A protein surface that mixes oily side chains with charged ones poses a double problem. A binder has to shelter the oily groups from water, yet any charge it covers needs a new partner to replace the water it loses. The target here, a Sel1 repeat family protein from Mortierellaceae, offers such a surface, built mostly from helices.

The target sequence is: MEWYLKAASQGCAAAQINIGVLYEQGHGVPQDYAQAADWYFRAARHGLVDAQHNIGVFFELGQGLPQDYSKAMEWYQKAAEKGHLGSRERLVALKEQGHGVRKDTKKQGILRRFFN

The starting design, a 66-residue minibinder, is: SAKERRKLRLAILLFIEDAIKANPKASIDELRKITKKYVKENGLDEKKAADIIEELLQEIEEDRAQ

The two are predicted to dock like this:
Amino acid sequence: MEWYLKAASQGCAAAQINIGVLYEQGHGVPQDYAQAADWYFRAARHGLVDAQHNIGVFFELGQGLPQDYSKAMEWYQKAAEKGHLGSRERLVALKEQGHGVRKDTKKQGILRRFFN
Amino acid sequence: SAKERRKLRLAILLFIEDAIKANPKASIDELRKITKKYVKENGLDEKKAADIIEELLQEIEEDRAQ
Repeated sequence: MEWYLKAASQGCAAAQINIGVLYEQGHGVPQDYAQAADWYFRAARHGLVDAQHNIGVFFELGQGLPQDYSKAMEWYQKAAEKGHLGSRERLVALKEQGHGVRKDTKKQGILRRFFN
Repeated sequence: SAKERRKLRLAILLFIEDAIKANPKASIDELRKITKKYVKENGLDEKKAADIIEELLQEIEEDRAQ
């Protein structure tokens, strides 16, 4: 744990995702899906494909993040574009289940107000 | 409580991620301004959020510098 924290504070994306996994599984720390998600977001900002996939899973299952199939598919799409086959398979499965509705344009309009 | 702080941090984090998606070139100062507005407008605890906002923005600034 402590070596990963030092590397993660220095911006090592591989260390960041490893810390996320430890919190997800409760290995050496109490299990905490919200903290796992936080570390996965840090790793995903560096473009780490496995972290993008894991965020998708958390949105799909509502683990540590509110369940949201549209956001899950957005994150799976990011990982799939970089060649992540598992994310591609989840995208196909979710579309076959009737998910993948259009984005909430009201939410995007709200964000435009904040940036005005 | 620690649990309530973590929930608040997650809410703020999700907002910032959406804001970056909407405007990837937003500066740290722009993100700070809109995130404080979001916290106020949604009735979140402004005092507790202030430290959380700075923590998250510092992480983002460090990530951008790499």

All structures and outcomes here are computed by a structural model, so they are plausible predictions that no measurement has confirmed. The starting design has no reliable placement on the target, and each trial mutates the best design so far.

Do Ile34Val and Glu59Asp together make this a better binder? Yes, the model predicts that they do. The binder now settles into place, with Val34 on its second helix resting against the target's Phe114. On the third helix, Asp59 lies against the target's Arg42, forming a salt bridge and a backbone hydrogen bond. Oily meets oily and acid meets base, though we cannot tell which mutation matters more. Both are carried forward.

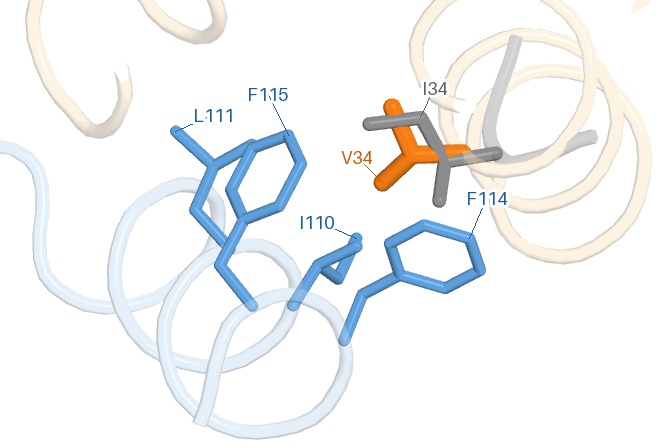
Ile34Val is shown near the target's Ile110, Leu111, Phe114 and Phe115, with the old side chain in gray, the new one in orange and target residues in blue. In every panel, a dashed line is a polar contact in that particular model; only those that persist from model to model count as bonds in the text.

Does Asp18Phe leave binding unchanged? No, predicted binding falls sharply. Asp18, on the binder's first helix, forms salt bridges with the target's Lys71 and Lys107. A phenyl ring cannot answer those positive charges, which probably explains why the variant has no dependable placement. Asp18 stays.

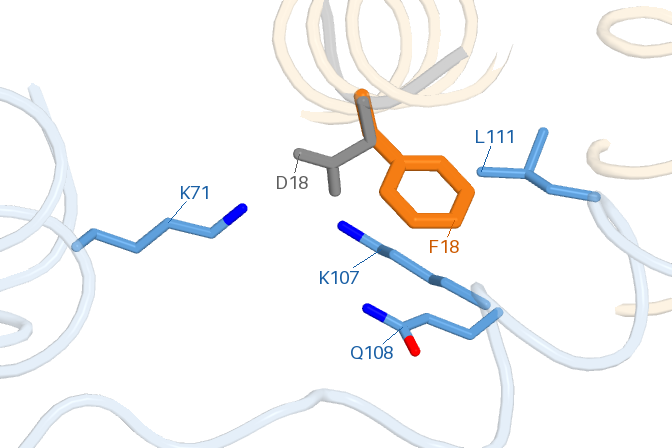
Asp18Phe is shown near the target's Lys71 and Lys107, with the variant laid onto the earlier design's pose.

Would Leu10Ser help or hurt the interaction? It is predicted to hurt badly. Leu10, also on the first helix, nestles against Leu65 and Pro66 in a target loop, and with serine the model can no longer position the binder with confidence. A small polar side chain is presumably a poor cover for this greasy patch, and the mutation is dropped.

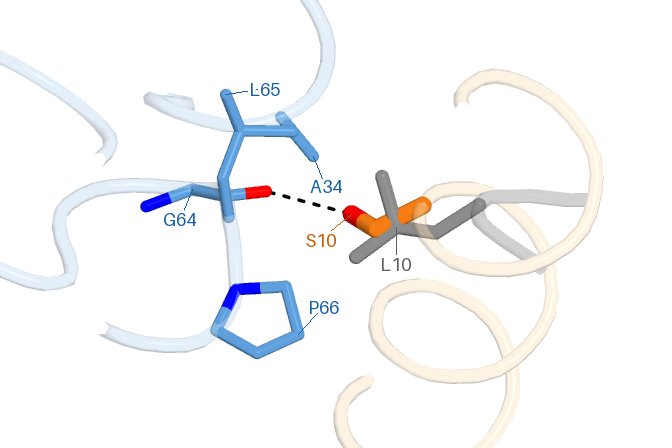
Leu10Ser is shown near the target's Gly64, Leu65 and Pro66.

What should we expect from Lys21Arg with Asn42Phe? Binding is likely to be much weaker than in the best design so far. Lys21 on the first helix pairs with the target's Glu74, while Asn42 on the second only grazes the target's Lys106 and Ile110. With both replaced, the placement becomes uncertain. Either larger side chain could be responsible, and neither is kept.

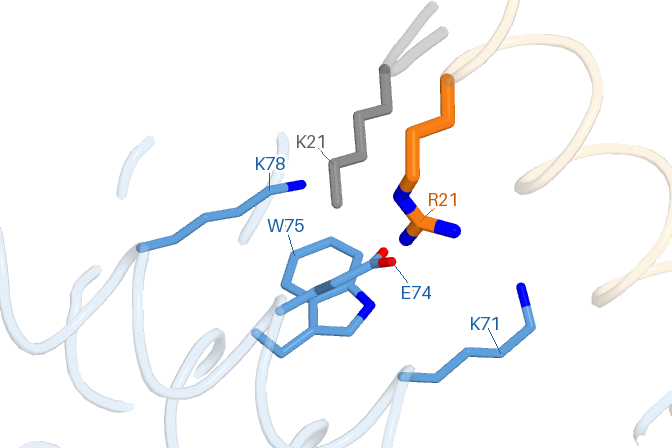
Lys21Arg is shown near the target's Lys71, Glu74, Trp75 and Lys78.

Does Asn23Phe make a better binder? Yes, according to the prediction. In the loop after the binder's first helix, Asn23 touches the target's Phe115, whereas Phe23 reaches both Phe115 and Leu111. Nearby, the binder's Ala19 shifts from Phe115 to Leu111, and its Glu30 meets Phe114. Fuller burial of this oily cluster seems to outweigh a new closeness between two negative charges, the binder's Asp18 and the target's Glu74. Phe23 is carried forward.

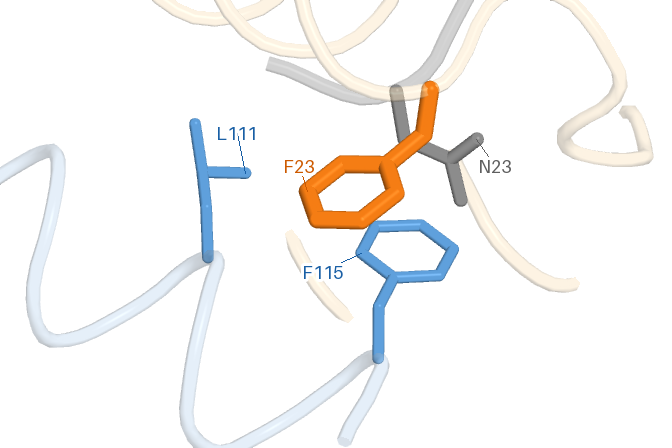
Asn23Phe is shown beside the target's Leu111 and Phe115.

Does Gln66Ser leave binding unchanged? Yes, the computed result is about the same. Gln66, the binder's last residue, lies against the target's Gln10 and Gly11 and hydrogen bonds to the backbone of Gln10. Serine touches Gly11 and bonds to that residue's backbone instead. The exchange looks even, and the best design so far keeps Gln66.

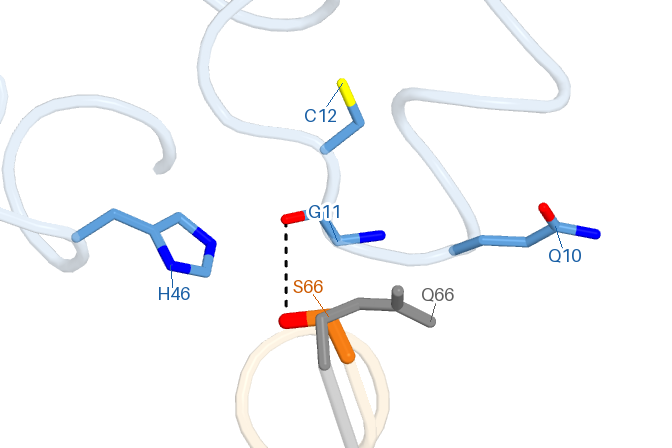
Gln66Ser is shown near the target's Gln10 and Gly11.

Would Leu13Gln help or hurt? It would hurt, the model suggests. Both side chains lie against the target's Phe41 from the first helix, but a polar amide is probably a poorer partner for the ring. Farther away, the binder's Tyr38 and Asn42 lose touch with the target's Lys107 and Lys106, and Asp59 loses its backbone hydrogen bond to the target's Arg42. Leu13 stays.

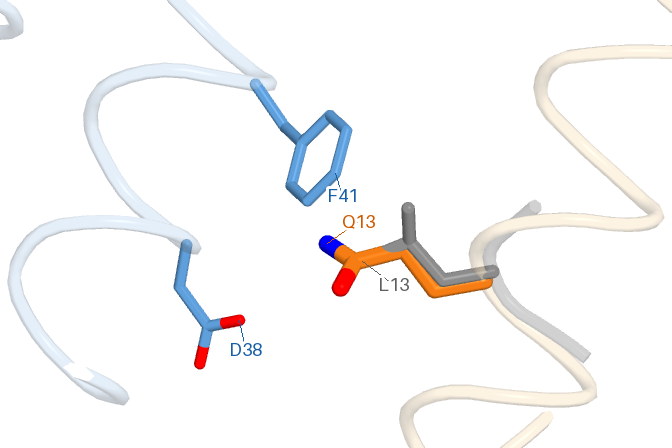
Leu13Gln is shown beside the target's Asp38 and Phe41.

How is the combination of Leu10Met, Phe23Leu, Ile60Tyr and Gln66Arg expected to fare? It is likely to bind far less well. Beforehand, Leu10 touches the target's Phe41, Leu65 and Pro66, Phe23 covers Leu111 and Phe115, Ile60 leans on Arg45, and Gln66 holds the turn at Gln10 and Gly11. Afterward, no trustworthy arrangement remains. With so much of the interface altered at once, no single mutation can be blamed, and all are discarded.

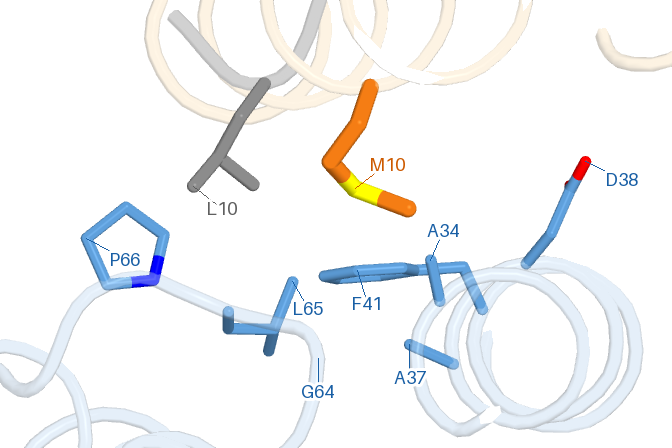
Leu10Met is shown near the target's Phe41, Leu65 and Pro66.

Do Phe23Met and Asn42Asp make a better binder? No, a much worse one is predicted. Phe23 sits on the target's Leu111 and Phe115, and Asn42 on its Lys106, but neither replacement keeps a steady contact. The binder shifts, gaining salt bridges to the target's Lys71 and Glu74 while its Phe15 leaves Lys107 and Ile110 and its Leu10 leaves Phe41. The new charge pairs apparently cannot repay the lost packing. Which mutation drives the shift is unknown, and neither is kept.

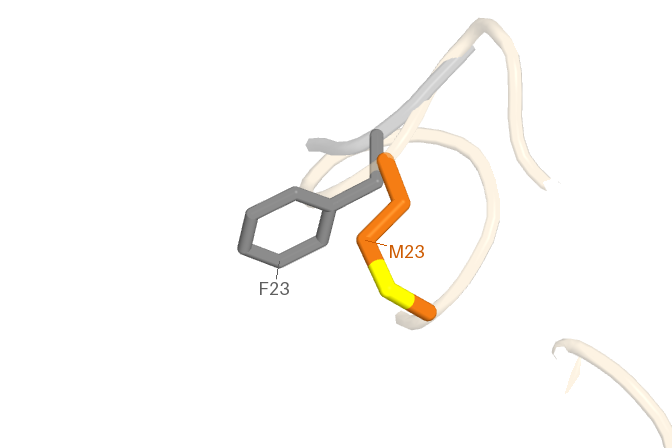
Phe23Met is shown with the old binder laid onto the new pose, with no target residue close enough to be drawn.

Does Gln66Arg on its own leave binding unchanged? No, modelled binding goes down. Arginine still touches the target's Gln10 and Gly11, but it lacks the backbone hydrogen bond that both glutamine and serine make. That loss may be the cause, although the binder's Tyr38 also parts from the target's Lys107. Gln66 stays.

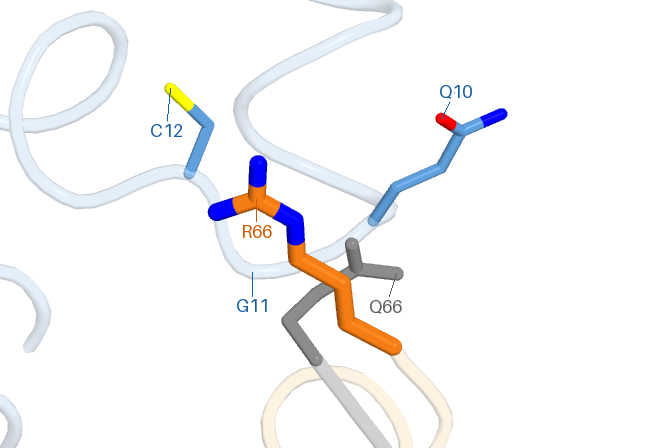
Gln66Arg is shown near the target's Gln10, Gly11 and Cys12.

Would Asp63Ile help or hurt? The prediction is that it hurts a great deal. From the third helix, Asp63 forms salt bridges with the target's Arg42 and Arg45, hydrogen bonds to Gln16 and touches His46. Isoleucine rests against Arg45 and His46 but can make none of those polar bonds. Stripping the arginines of this partner is probably costly, even though salt bridges appear elsewhere. Asp63 stays.

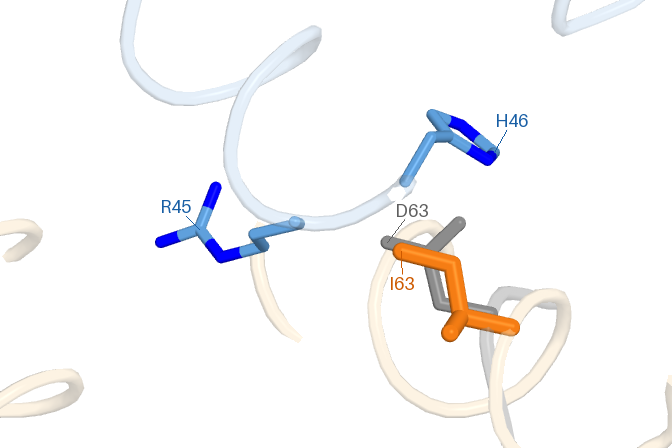
Asp63Ile is shown near the target's Arg45 and His46, with the old binder laid onto the new pose.

What is the expected outcome of Ile60Val? Binding is likely to improve. Ile60 on the third helix presses against the target's Arg45, while the shorter valine only brushes it. The contacts do not explain the gain, though less bulk might leave the arginine more room. Val60 is carried forward.

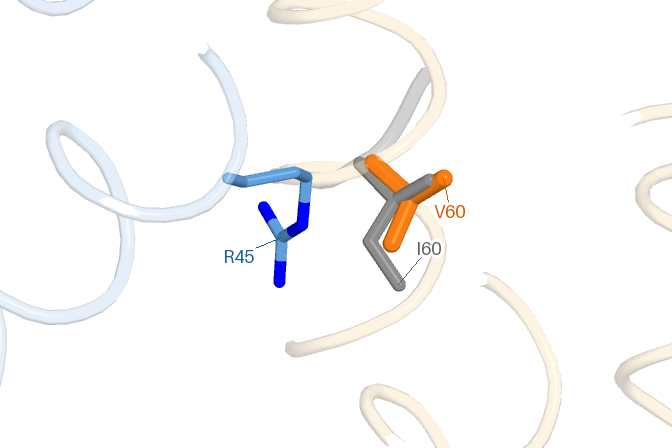
Ile60Val is shown beside the target's Arg45.

Do Phe23Asp and Asp63Glu make a better binder? No, the model makes it far worse and cannot place it reliably. The first mutation puts a charge where Phe23 covers the target's Leu111 and Phe115. The second keeps the charge but lengthens a side chain already bonded to the target's Gln16, Arg42, Arg45 and His46. Either could do harm, and both are dropped.

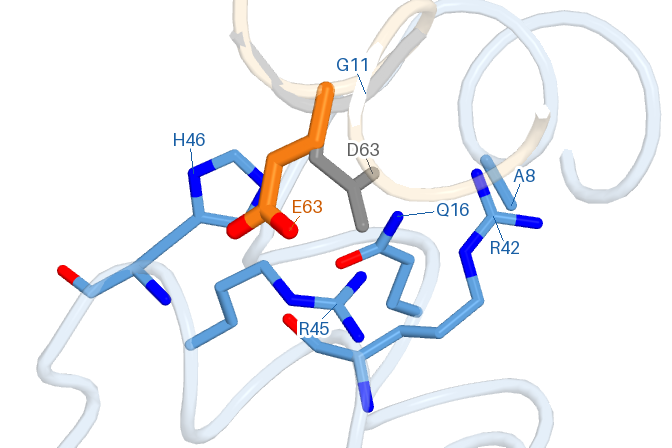
Asp63Glu is shown near the target's Gln16, Arg42, Arg45 and His46, with the variant laid onto the earlier design's pose.

Does Lys21Asp leave binding unchanged? No, predicted binding goes up. In the best design so far, the binder's Lys21 sits near the target's Lys78, positive against positive. Aspartate turns that repulsion into a salt bridge, the likely source of the gain. Asp21 is carried forward.

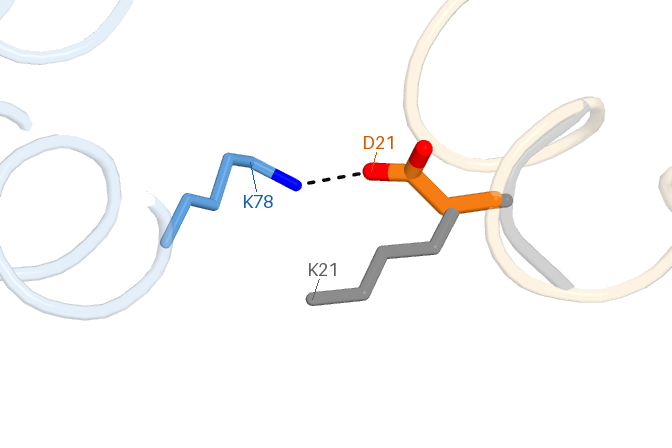
Lys21Asp is shown beside the target's Lys78.

Would Arg6Lys, Leu10Ile, Glu17Gln and Gln66Ser together help or hurt? They are predicted to help. On the first helix, Lys6 pairs with the target's Asp32, where Arg6 has no lasting contact. Ile10 keeps the target's Leu65 but gives up Phe41 and Pro66. Gln17 trades glutamate's salt bridge with the target's Arg45 for a hydrogen bond and also lies against Phe41 and Trp75. Ser66 again bonds to the backbone of Gly11.

Elsewhere, the binder's Leu13 reaches the target's Asp38, and Asp18 regains its salt bridge with Lys71 while moving clear of Glu74. Gln66Ser makes little predicted difference alone, which hints that the gain comes from the others, but none of them is tested separately. All four are carried forward.

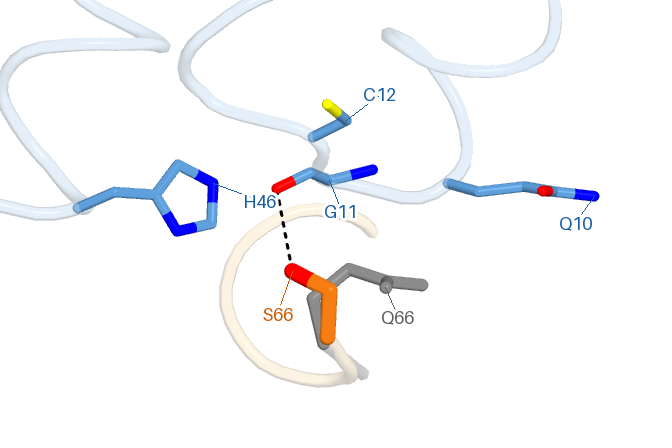
Gln66Ser is shown near the target's Gln10, Gly11, Cys12 and His46.

What should we expect from Leu13Ile? Binding is likely to be greatly impaired. Leu13 touches the target's Asp38 and Phe41, while isoleucine touches only Phe41. The two are equally large and similarly oily, so shape may matter, since isoleucine branches closer to the backbone. The modest change in contacts does not fully explain so large a drop. Leu13 stays.

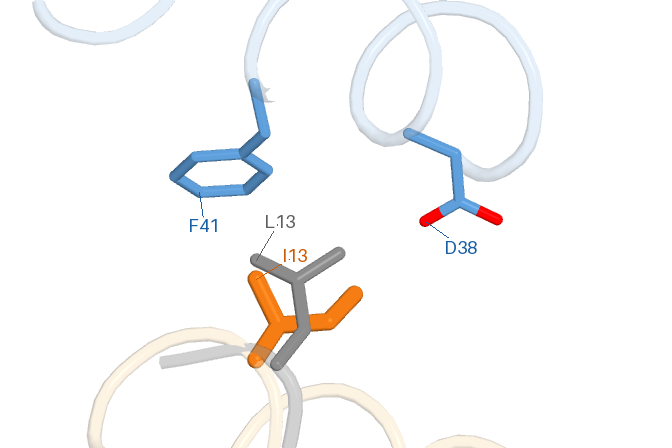
Leu13Ile is shown beside the target's Asp38 and Phe41.

Does Asn42Gln make a better binder? No, it is predicted to be about the same. Asn42 skims the target's Lys106 and Ile110, and glutamine skims only Lys106. The binder's Lys37 also moves away from the like charge of the target's Arg113, to no evident benefit. This marginal position seems to accept either amide, and Asn42 stays.

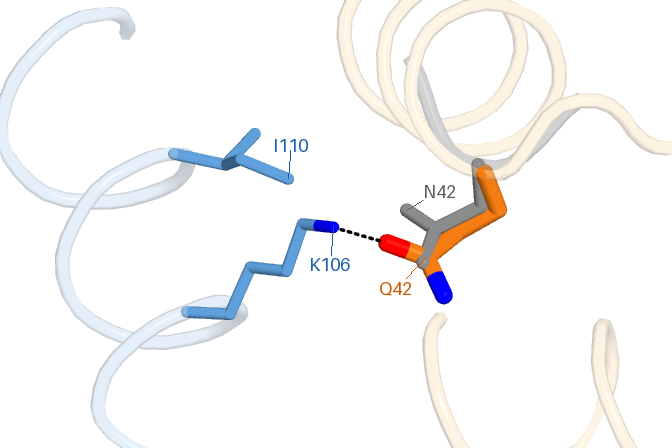
Asn42Gln is shown near the target's Lys106 and Ile110.

The best design overall carries Arg6Lys, Leu10Ile, Glu17Gln, Lys21Asp, Asn23Phe, Ile34Val, Glu59Asp, Ile60Val and Gln66Ser. It is predicted to bind far better than the start, with a confidently modelled interface.

Its sequence is: SAKERKKLRIAILLFIQDAIDAFPKASIDELRKVTKKYVKENGLDEKKAADIIEELLQDVEEDRAS

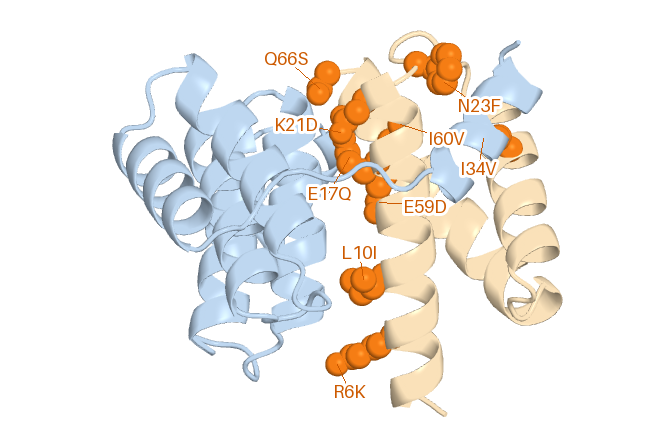
The whole final complex is shown with the target in pale blue, the binder in pale orange and the side chains that differ from the start as orange spheres.

The predictions favor a binder that covers two oily regions of this target. The target's Ile110, Leu111, Phe114 and Phe115 are met by the binder's Phe15, Phe23, Val34 and Tyr38, with an aromatic ring doing well at position 23. The target's Phe41, Phe59 and Leu65 are met by the binder's Ile10, Leu13 and Leu14, with leucine preferred at position 13.

Around these regions, the predictions favor matched charges. The binder's Asp18 and Asp21 face the target's Lys71, Lys107 and Lys78, while Asp59, Glu62 and Asp63 gather at the target's Arg42, with Asp63 also reaching Arg45. The binder's Lys6 and Arg9 answer the target's Asp32 and Asp38. Valine suits position 60, and position 66 does best with a side chain that allows a hydrogen bond to the target's backbone. The changes to avoid, by these predictions, are oily replacements for Asp18 or Asp63, serine at position 10, glutamine or isoleucine at 13, arginine at 66, and a positive charge facing the target's Lys78.